Editing an antibody Fv against a polymerase nucleotidyl transferase domain-containing protein

The target was a polymerase nucleotidyl transferase domain-containing protein from Verrucomicrobiota.

Target sequence: MQLKDHIPVAYARRLAHSIGRYLKDRYGATKVLLFGSLTLGAYNPDFSDIDVYFEGVREELVASAMADCRRNFGERDSMGRKRIDYVQAEHLAPEQRDRISKVGEEI

Starting Fv, with heavy (HC) and light (LC) chains each numbered sequentially: VH: EVQLVESGGVVVQPGGSLRLSCAASGFTFSISSMSWVRQAPGKGLEWVSLIRGSNGPKYYADSVKGRFTISRDNSKNSLYLQMSSLRAEDTALYYCASDSYESPYSPPQGMDVWGKGTTVTVSS VL: DIQMTQSPSSLSASVGDRVTITCQASQVFDIELNWYQQKPGKAPKLLIYDIDSLHTGVPSRFSGSGSGTDFTFTISSLQPEDIATYYCQQDTTPPYTFGPGTKVDIK

Backbone model:
């Protein structure tokens, strides 16, 4: 699925919630956070990405979960820019996870 | 074709135990979130328990924590509720429900598939 | 836990009337609010998910709206087959709490 180049705030937030619900319901994610410019008031609909942090998906399922998310919700716009950044907690350094957890919005 | 069929509801004494079953068909059970929802006679709906897809986490209402255990067997397309230390207030029609969706790739849309329920009566 | 309330507990209206039911949450959440219909002796049926999205096959006379803690369910023109009890439910975070229900009857 290919995203539009212009992604309004309201649409971006609904999309993030849909991604989080999907990861939790289908793949057992234990925590999903929205972070980045959408949560900091710095989001630009024409180029900002939607940053989604997830944890608790068993490693053997992550490839399938990511393929399904890209199919259902997309990743890149028509200009090839990555507009959704799927961030797996288990691949982050502890300091990075702590930083996102402090500023992230649970979804 | 999508179907959930509950079974196992009977009359039991207070303090007793009972296992409910729910057989699923017509959808991809293994990745569906499954819930138990109960309804006491003449009362509203009460959410009881949830197990996420892919053998994910389990959740319980406070009223049943420590007494009820939800489980699933994806090879048999079956959901279970093991109930123990049963009380009179557990008397209800127990529904099995799912966010099964028409496609396994569709986003969740609430509980869109329900069984007909199985009746548990806790009585002396 | 998020507590849900509904108003009114019951109502009677004439065929063709606009019917409005409200649902209130004890905490703010974004979009995971559903509405179910239950007819006597039957299992509940999903009508609306995510505040305002109609489930497949649901007639367009049913609608939902709201935000924050206040949500509204509307039947634009009540029909005889709409006699039922209606429940709101949040499915943002477990426990997935239902409202107490609103019984709708025809005068």
């Amino acid at each position: 699925m290919q995203l539009k180049d212009h992604i309004p705030v309201a649409y971006a937030r609904r999309l993030a919630h849909s991604i989080g619900r999907y990861l939790k319901d289908r793949y057992g994610a234990t925590k999903v956070l929205l972070f980045g410019s959408l949560t900091l008031g710095a989001y630009n609909p024409d180029f900002s990405d939607i940053d989604v942090y997830f944890e608790g998906v068993r490693e053997e399922l992550v490839a399938s979960a990511m393929a399904d998310c890209r199919r259902n919700f997309g990743e890149r716009d028509s200009m090839g820019r990555k507009r959704i950044d799927y961030v797996q907690a288990e691949h982050l350094a502890p300091e990075q996870r702590d930083r996102i957890s402090k500023v992230g919005e649970e979804i | 074709e999508v179907q959930l069929v509950e079974s196992g509801g009977v009359v039991v004494q207070p303090g007793g135990s009972l296992r409910l079953s729910c057989a699923a068909s017509g959808f991809t059970f293994s990745i569906s979130s499954m819930s138990w929802v109960r309804q006491a006679p003449g009362k509203g709906l009460e959410w009881v328990s949830l197990i996420r897809g892919s053998n994910g986490p389990k959740y319980y209402a406070d009223s049943v924590k420590g007494r009820f255990t939800i489980s699933r067997d994806n090879s048999k397309n079956s959901l279970y509720l093991q109930m123990s230390s049963l009380r009179a207030e557990d008397t209800a029609l127990y529904y099995c429900a799912s966010d099964s969706y028409e496609s396994p790739y569709s986003p969740p849309q609430g509980m869109d598939v329900w069984g007909k329920g199985t009746t548990v009566t806790v009585s002396s | 836990d998020i507590q849900m309330t509904q108003s009114p507990s019951s109502l009677s209206a004439s065929v063709g009337d606009r019917v409005t039911i409200t649902c209130q949450a004890s905490q703010v959440f974004d979009i995971e609010l559903n509405w179910y219909q239950q007819k006597p002796g039957k299992a509940p049926k999903l009508l609306i998910y995510d505040i305002d999205s109609l489930h497949t096959g649901v007639p367009s006379r049913f609608s939902g709206s709201g935000s924050g803690t206040d949500f509204t369910f509307t039947i634009s023109s009540l029909q005889p087959e709409d006699i039922a009890t209606y429940y709101c439910q949040q499915d943002t975070t477990p426990p997935y709490t239902f409202g107490p229900g609103t019984k709708v009857d025809i005068k």

All structures and outcomes here were computed predictions, not measurements.

Step 1. HC R52→F was predicted to diminish binding sharply. In CDR-H2, the arginine had formed a salt bridge with target D25 and packed against target K24, although it lay near the like charge of target R21. With phenylalanine, the complex could not be modelled reliably. An aromatic ring cannot form a salt bridge, so the pairing with D25 probably outweighed the nearby repulsion.

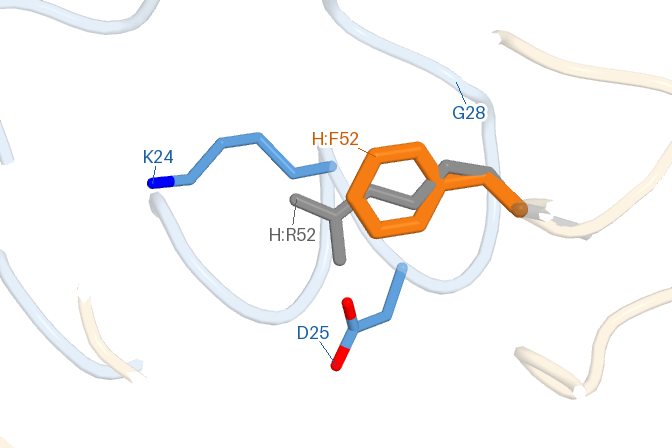
HC R52→F on the baseline pose near target K24, D25 and G28, with the old side chain gray, the new one orange and target residues blue. In every panel, a dashed line is a polar contact in that particular model; only those that persist from model to model count as bonds in the text.

Step 2. LC D50→N scored below the baseline. The CDR-L2 aspartate had only grazed target R14, and asparagine kept no consistent contact, while LC E32 gained a salt bridge with target R21. Since the two side chains are similar in size, the likely cost was the loss of negative charge near an arginine, an attraction that needs no close contact.

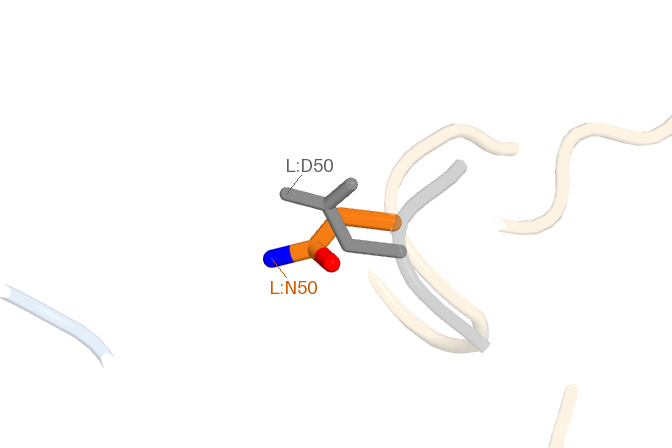
LC D50→N, with no target residue close enough to be drawn.

Step 3. With HC S54→G + LC D52→G, the design was predicted to bind far more weakly. The CDR-H2 serine had hydrogen-bonded to the backbone of target R26, packed on target Y27 and made a backbone hydrogen bond with target R58. The CDR-L2 aspartate had formed a salt bridge with target R14. No dependable pose emerged once both side chains were gone, and their separate costs could not be told apart.

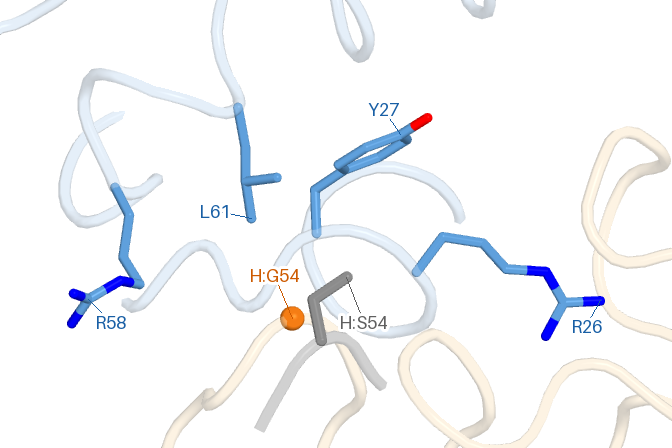
HC S54→G beside target R26, Y27, R58 and L61.

Step 4. HC S32→H + HC Y105→A was predicted to diminish binding. In CDR-H1, histidine brushed target D25 and R26 as lightly as serine had. In CDR-H3, the tyrosine had packed on target R71 and made a backbone hydrogen bond with target N72, whereas alanine scarcely reached N72. LC D30 also lost its bonds to target R13 and H17, though LC E32 paired with target R21. Reduced packing was a plausible cause, but neither edit was tested alone.

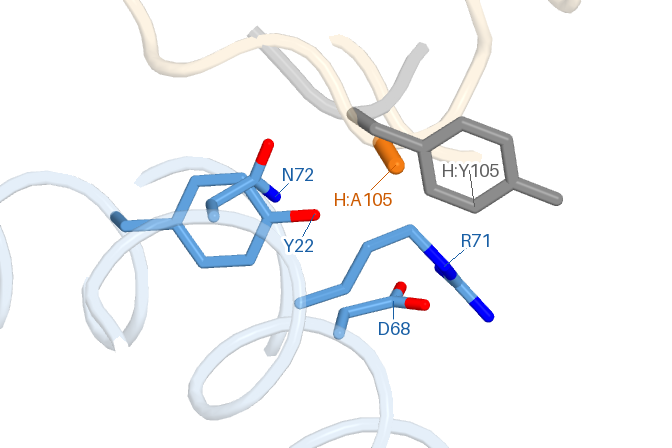
HC Y105→A near target Y22, D68, R71 and N72.

Step 5. HC S100→D scored below the baseline. The CDR-H3 serine had hardly met target R26, while aspartate packed against it and formed a salt bridge. LC E32 again paired with target R21. However, packing was lost between HC S33 and target D25, HC P107 and target F73, and HC P108 and target Y22. The added charge pairing apparently did not repay the poorer fit around it.

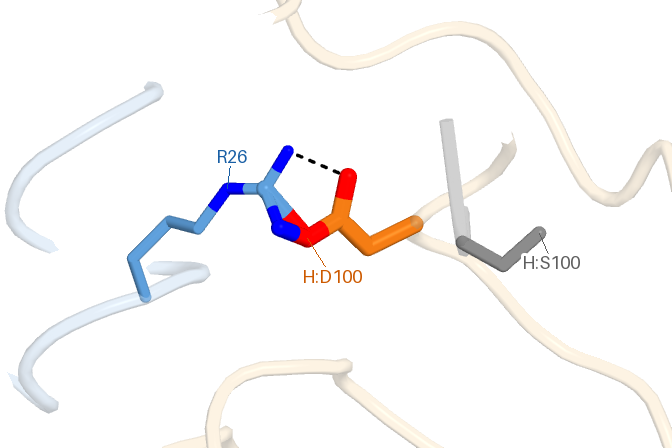
HC S100→D beside target R26.

Step 6. HC Y105→L + LC I31→W was predicted to boost binding, and both edits entered the baseline. Leucine gave up the tyrosine's contacts and packed on target N72 and F73, the latter a natural partner for a nonpolar side chain. In CDR-L1, isoleucine had packed on target R14 and H17, but tryptophan had no stable contact in this model.

Elsewhere, HC N55 gained a backbone hydrogen bond with target R58, and LC E32 engaged target H17 and R21, while HC S33, S106 and P107 each lost a contact. The gain could not be assigned to either edit alone.

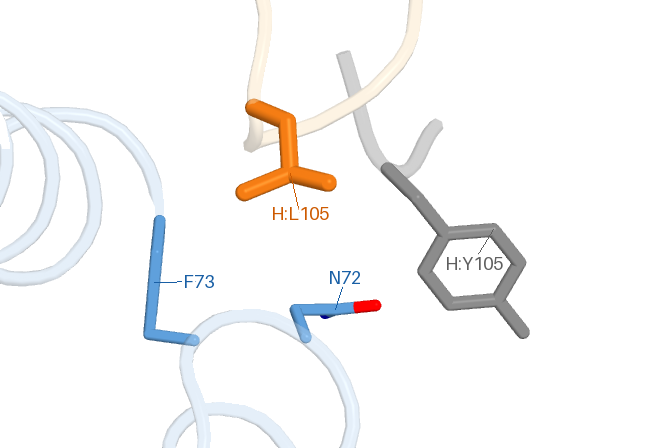
HC Y105→L near target N72 and F73, with the old binder laid onto the new pose.

Step 7. The variant HC D99→R + HC Y101→N was predicted to bind more weakly. In CDR-H3, the aspartate had sat near the like charge of target D25. Arginine formed a salt bridge there and packed on target R21 and D25, but brought its own charge close to R21. Asparagine replaced the tyrosine's faint contact with target R26 with a backbone hydrogen bond. HC S54 gained packing on target Y27, and HC N55 lost its bond with target R58. Trading one repulsion for another may have contributed, though the edits were not separated.

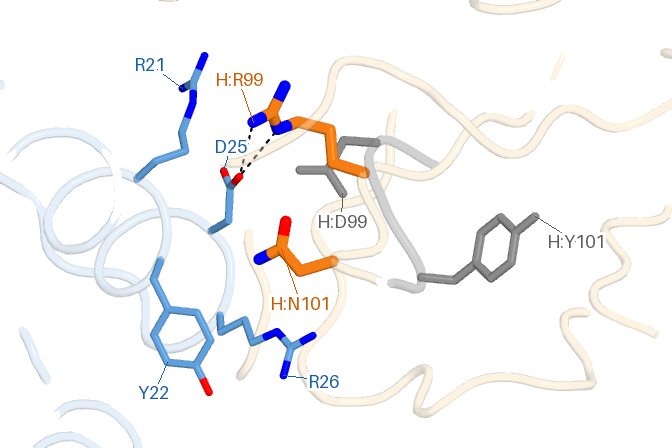
HC D99→R + HC Y101→N among target R21, Y22, D25 and R26.

Step 8. HC P57→K scored far below the baseline. The CDR-H2 proline had packed against G28, in a target loop, and the lysine variant could not be placed with confidence. Proline's compact ring may have both fitted against the glycine and stiffened CDR-H2, neither of which a long, flexible, charged side chain does well.

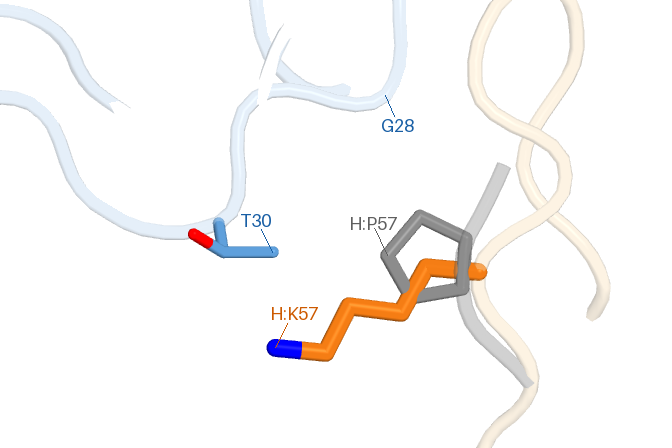
HC P57→K on the baseline pose near target G28 and T30.

Step 9. HC G56→I + HC P108→S was predicted to diminish binding greatly. The CDR-H2 glycine had lain at the edge of contact with target G28 and R58, and the CDR-H3 proline had packed on target R21. The variant had no reliable pose. Either edit could have been responsible, since isoleucine restricts the backbone and serine offers less nonpolar surface than proline.

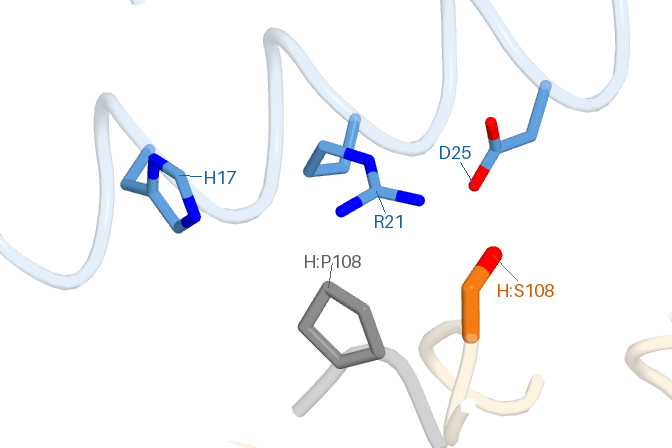
HC P108→S on the baseline pose near target H17, R21 and D25.

Step 10. HC G56→N also scored far below the baseline. Asparagine made no lasting target contact in place of the glycine's light ones. HC S54 and N55 gained packing on target Y27 and R58 respectively, but both lost their backbone hydrogen bonds with R58, and HC S33 lost its bond to target D25. Glycine probably allowed a loop shape that positioned its neighbours, which would also fit step 9.

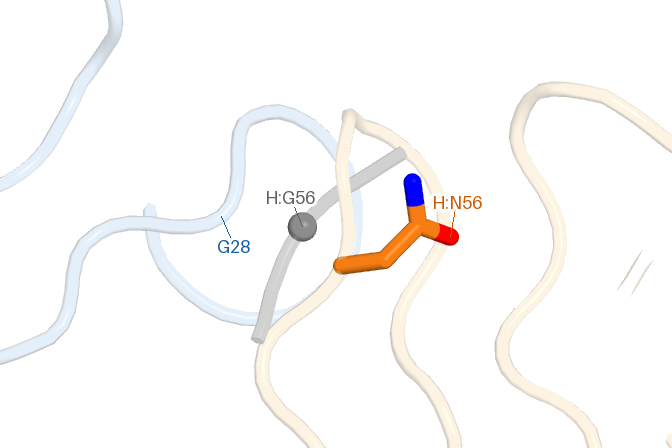
HC G56→N beside target G28.

Step 11. With LC E32→D, the design was predicted to bind more tightly, and it became the baseline. This CDR-L1 position kept its hydrogen bond to target H17 and its salt bridge with target R21, while its packing moved from H17 to R21. LC D91 gained a salt bridge with R21, and HC R52 no longer lay close to that like charge. The shorter acid may have held R21 where two aspartates could share it.

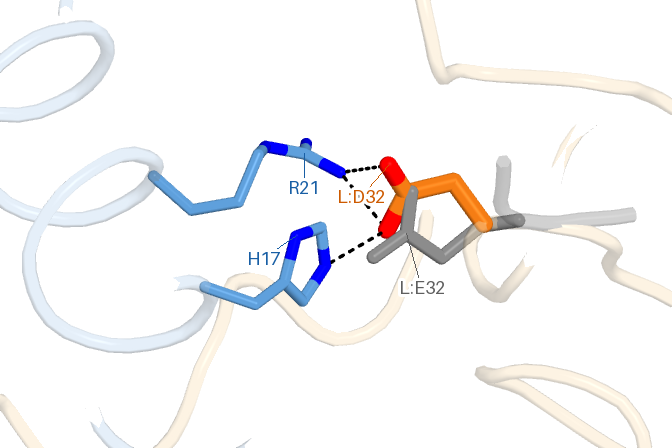
LC E32→D beside target H17 and R21.

Step 12. HC S33→G was predicted to diminish binding. The CDR-H1 serine had hydrogen-bonded to the backbone of target D25, whereas glycine merely skimmed target D25 and R26. At target R14, LC D50 exchanged its salt bridge for a backbone hydrogen bond, and LC D52 gained a salt bridge. Losing the serine hydroxyl was the simplest explanation.

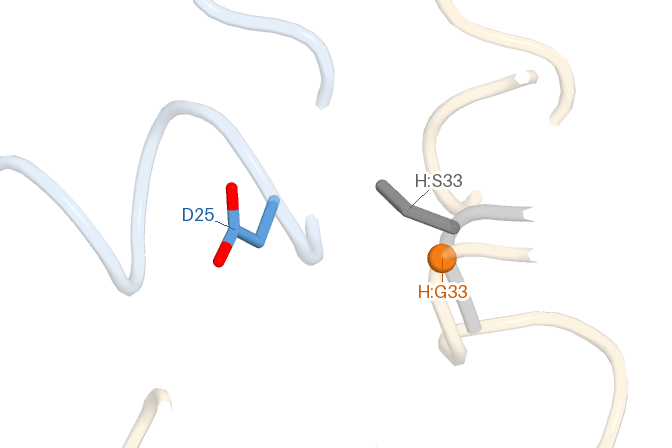
HC S33→G beside target D25.

Step 13. HC N55→R + LC W31→P scored far below the baseline. The CDR-H2 asparagine had made a backbone hydrogen bond with target R58, and the tryptophan by now packed on target R13, R14 and H17. No trustworthy pose was obtained. Arginine may have crowded or repelled R58, while proline removed a broad packing surface.

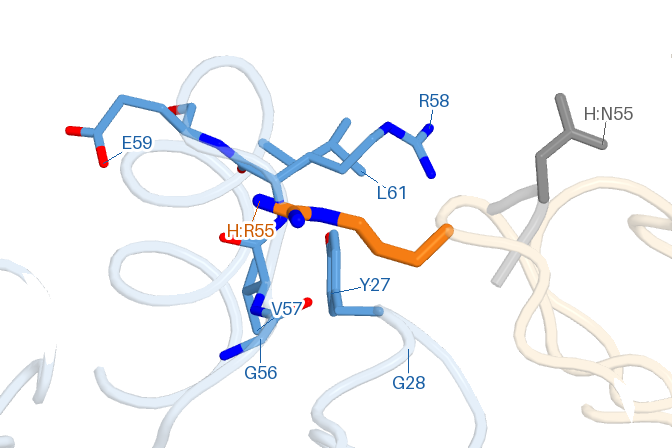
HC N55→R on the baseline pose near target Y27, G28, R58 and L61.

Step 14. LC W31→P alone was predicted to bind more weakly than the baseline. Proline kept none of the tryptophan's packing, probably being too small to span target R13, R14 and H17. The salt bridges from LC D50 to target R14 and LC D91 to target R21 disappeared, despite new heavy-chain hydrogen bonds with target D25 and R26. The decline was smaller than in step 13, suggesting that HC N55→R had added to that loss.

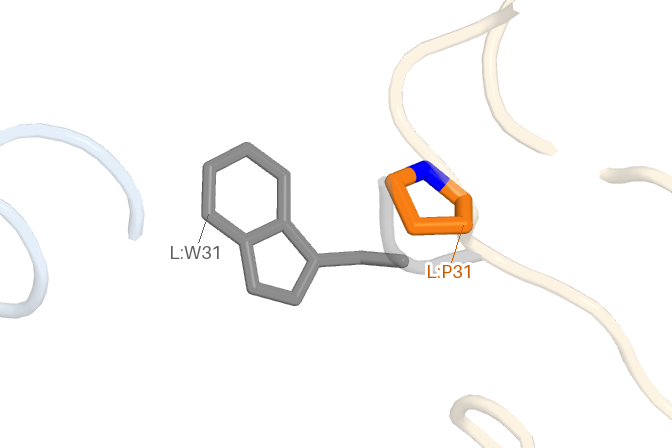
LC W31→P with the old binder laid onto the new pose and no target residue close enough to be drawn.

Step 15. HC S54→G, this time alone, scored below the baseline. The serine's hydrogen bonds with target R26 and R58 gave way to a backbone-to-backbone bond with R26. New contacts from HC I31, G53 and P104 to target Y27, G28 and Y22, respectively, did not compensate. The hydroxyl probably helped anchor CDR-H2. The larger drop in step 3 hinted that LC D52 had mattered too, although the baseline differed.

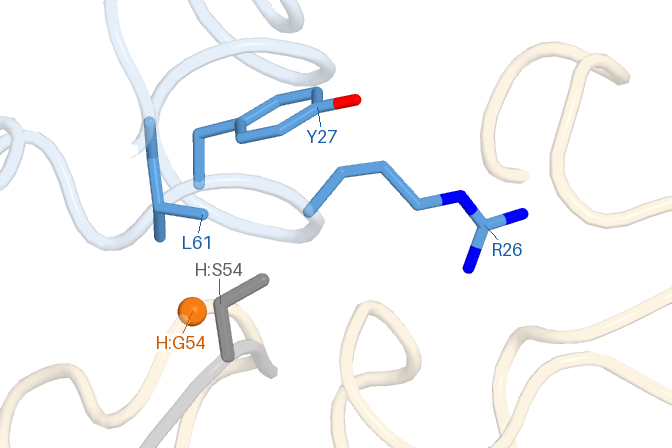
HC S54→G near target R26, Y27 and L61.

Step 16. HC G53→L was predicted to diminish binding severely. The CDR-H2 glycine had made a backbone-to-backbone hydrogen bond with target D25, and leucine left the pose unresolved. Such a bond requires the two main chains to approach closely, so there was probably no room for a bulky side chain.

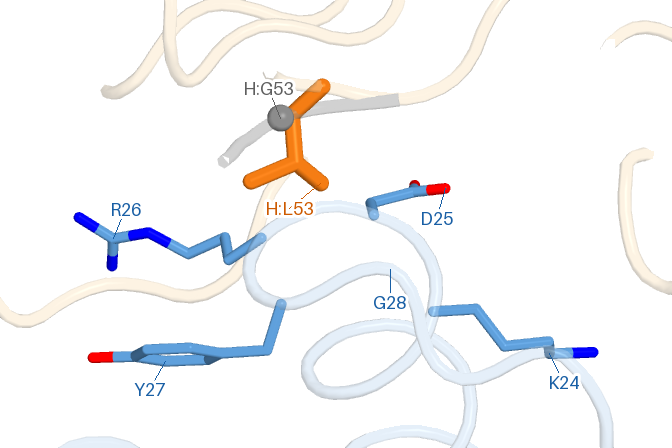
HC G53→L on the baseline pose near target K24, D25, R26, Y27 and G28.

Step 17. The design with HC G53→Y + LC D91→W was predicted to bind far more weakly. Besides the glycine's bond with target D25, the baseline had a salt bridge and a backbone hydrogen bond between the CDR-L3 aspartate and target R21. The variant gave no credible pose. Crowding at HC 53 could have sufficed, judging from step 16, so the cost of replacing the acid remained unknown.

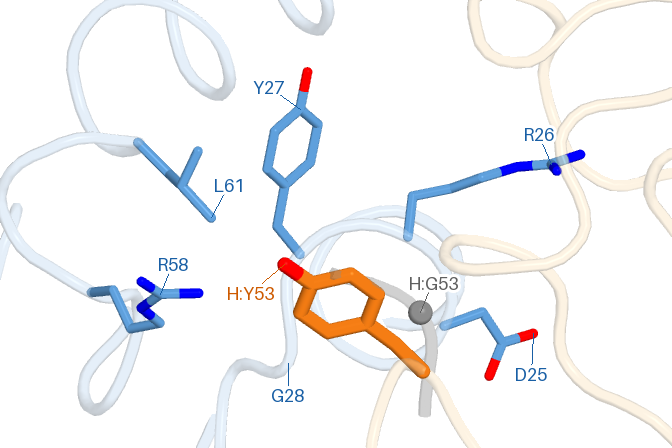
HC G53→Y on the baseline pose near target D25, R26, Y27, G28 and R58.

The best design was the baseline from step 11, carrying HC Y105→L + LC I31→W + LC E32→D. It scored far above the starting Fv, and its interface was modelled with confidence.

Final sequence: VH: EVQLVESGGVVVQPGGSLRLSCAASGFTFSISSMSWVRQAPGKGLEWVSLIRGSNGPKYYADSVKGRFTISRDNSKNSLYLQMSSLRAEDTALYYCASDSYESPLSPPQGMDVWGKGTTVTVSS VL: DIQMTQSPSSLSASVGDRVTITCQASQVFDWDLNWYQQKPGKAPKLLIYDIDSLHTGVPSRFSGSGSGTDFTFTISSLQPEDIATYYCQQDTTPPYTFGPGTKVDIK

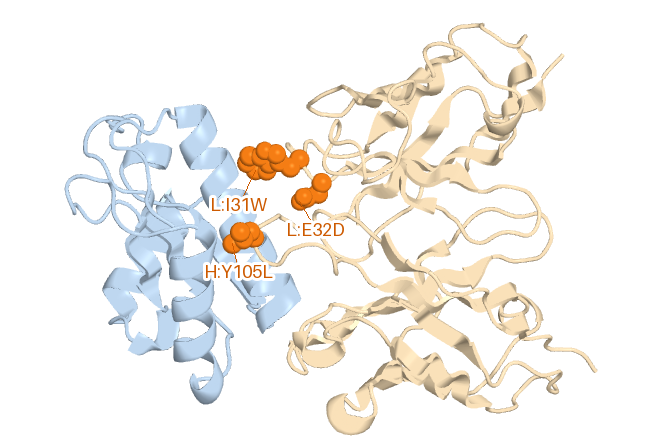
The final complex, with the target pale blue, the binder pale orange and side chains that differ from the start shown as orange spheres.

The predictions favored a close heavy-chain fit around target K24 to G28, where a helix gives way to a loop, and the neighbouring target R58. This called for a positive side chain at HC 52 to pair with target D25, and small hydroxyl side chains at HC 33 and 54 to bond with the target backbone. Glycine was preferred at HC 53 and 56, and proline at HC 57. HC N55 bonded with target R58, while HC I31 and P108 supplied packing. Leucine at HC 105 came with an improvement, but its own contribution was never isolated.

On the light chain, the predictions favored acids facing the target's basic helix, with LC D50 at R14 and LC D32 and D91 at R21. The shorter aspartate was preferred to glutamate at LC 32, and the broad ring of LC W31 covered target R13, R14 and H17.

They disfavored replacing the CDR-H2 glycines or proline, stripping the serine hydroxyls, and removing charges that complemented the target. New salt bridges were no guarantee of tighter predicted binding when neighbouring contacts were lost or another like charge came close.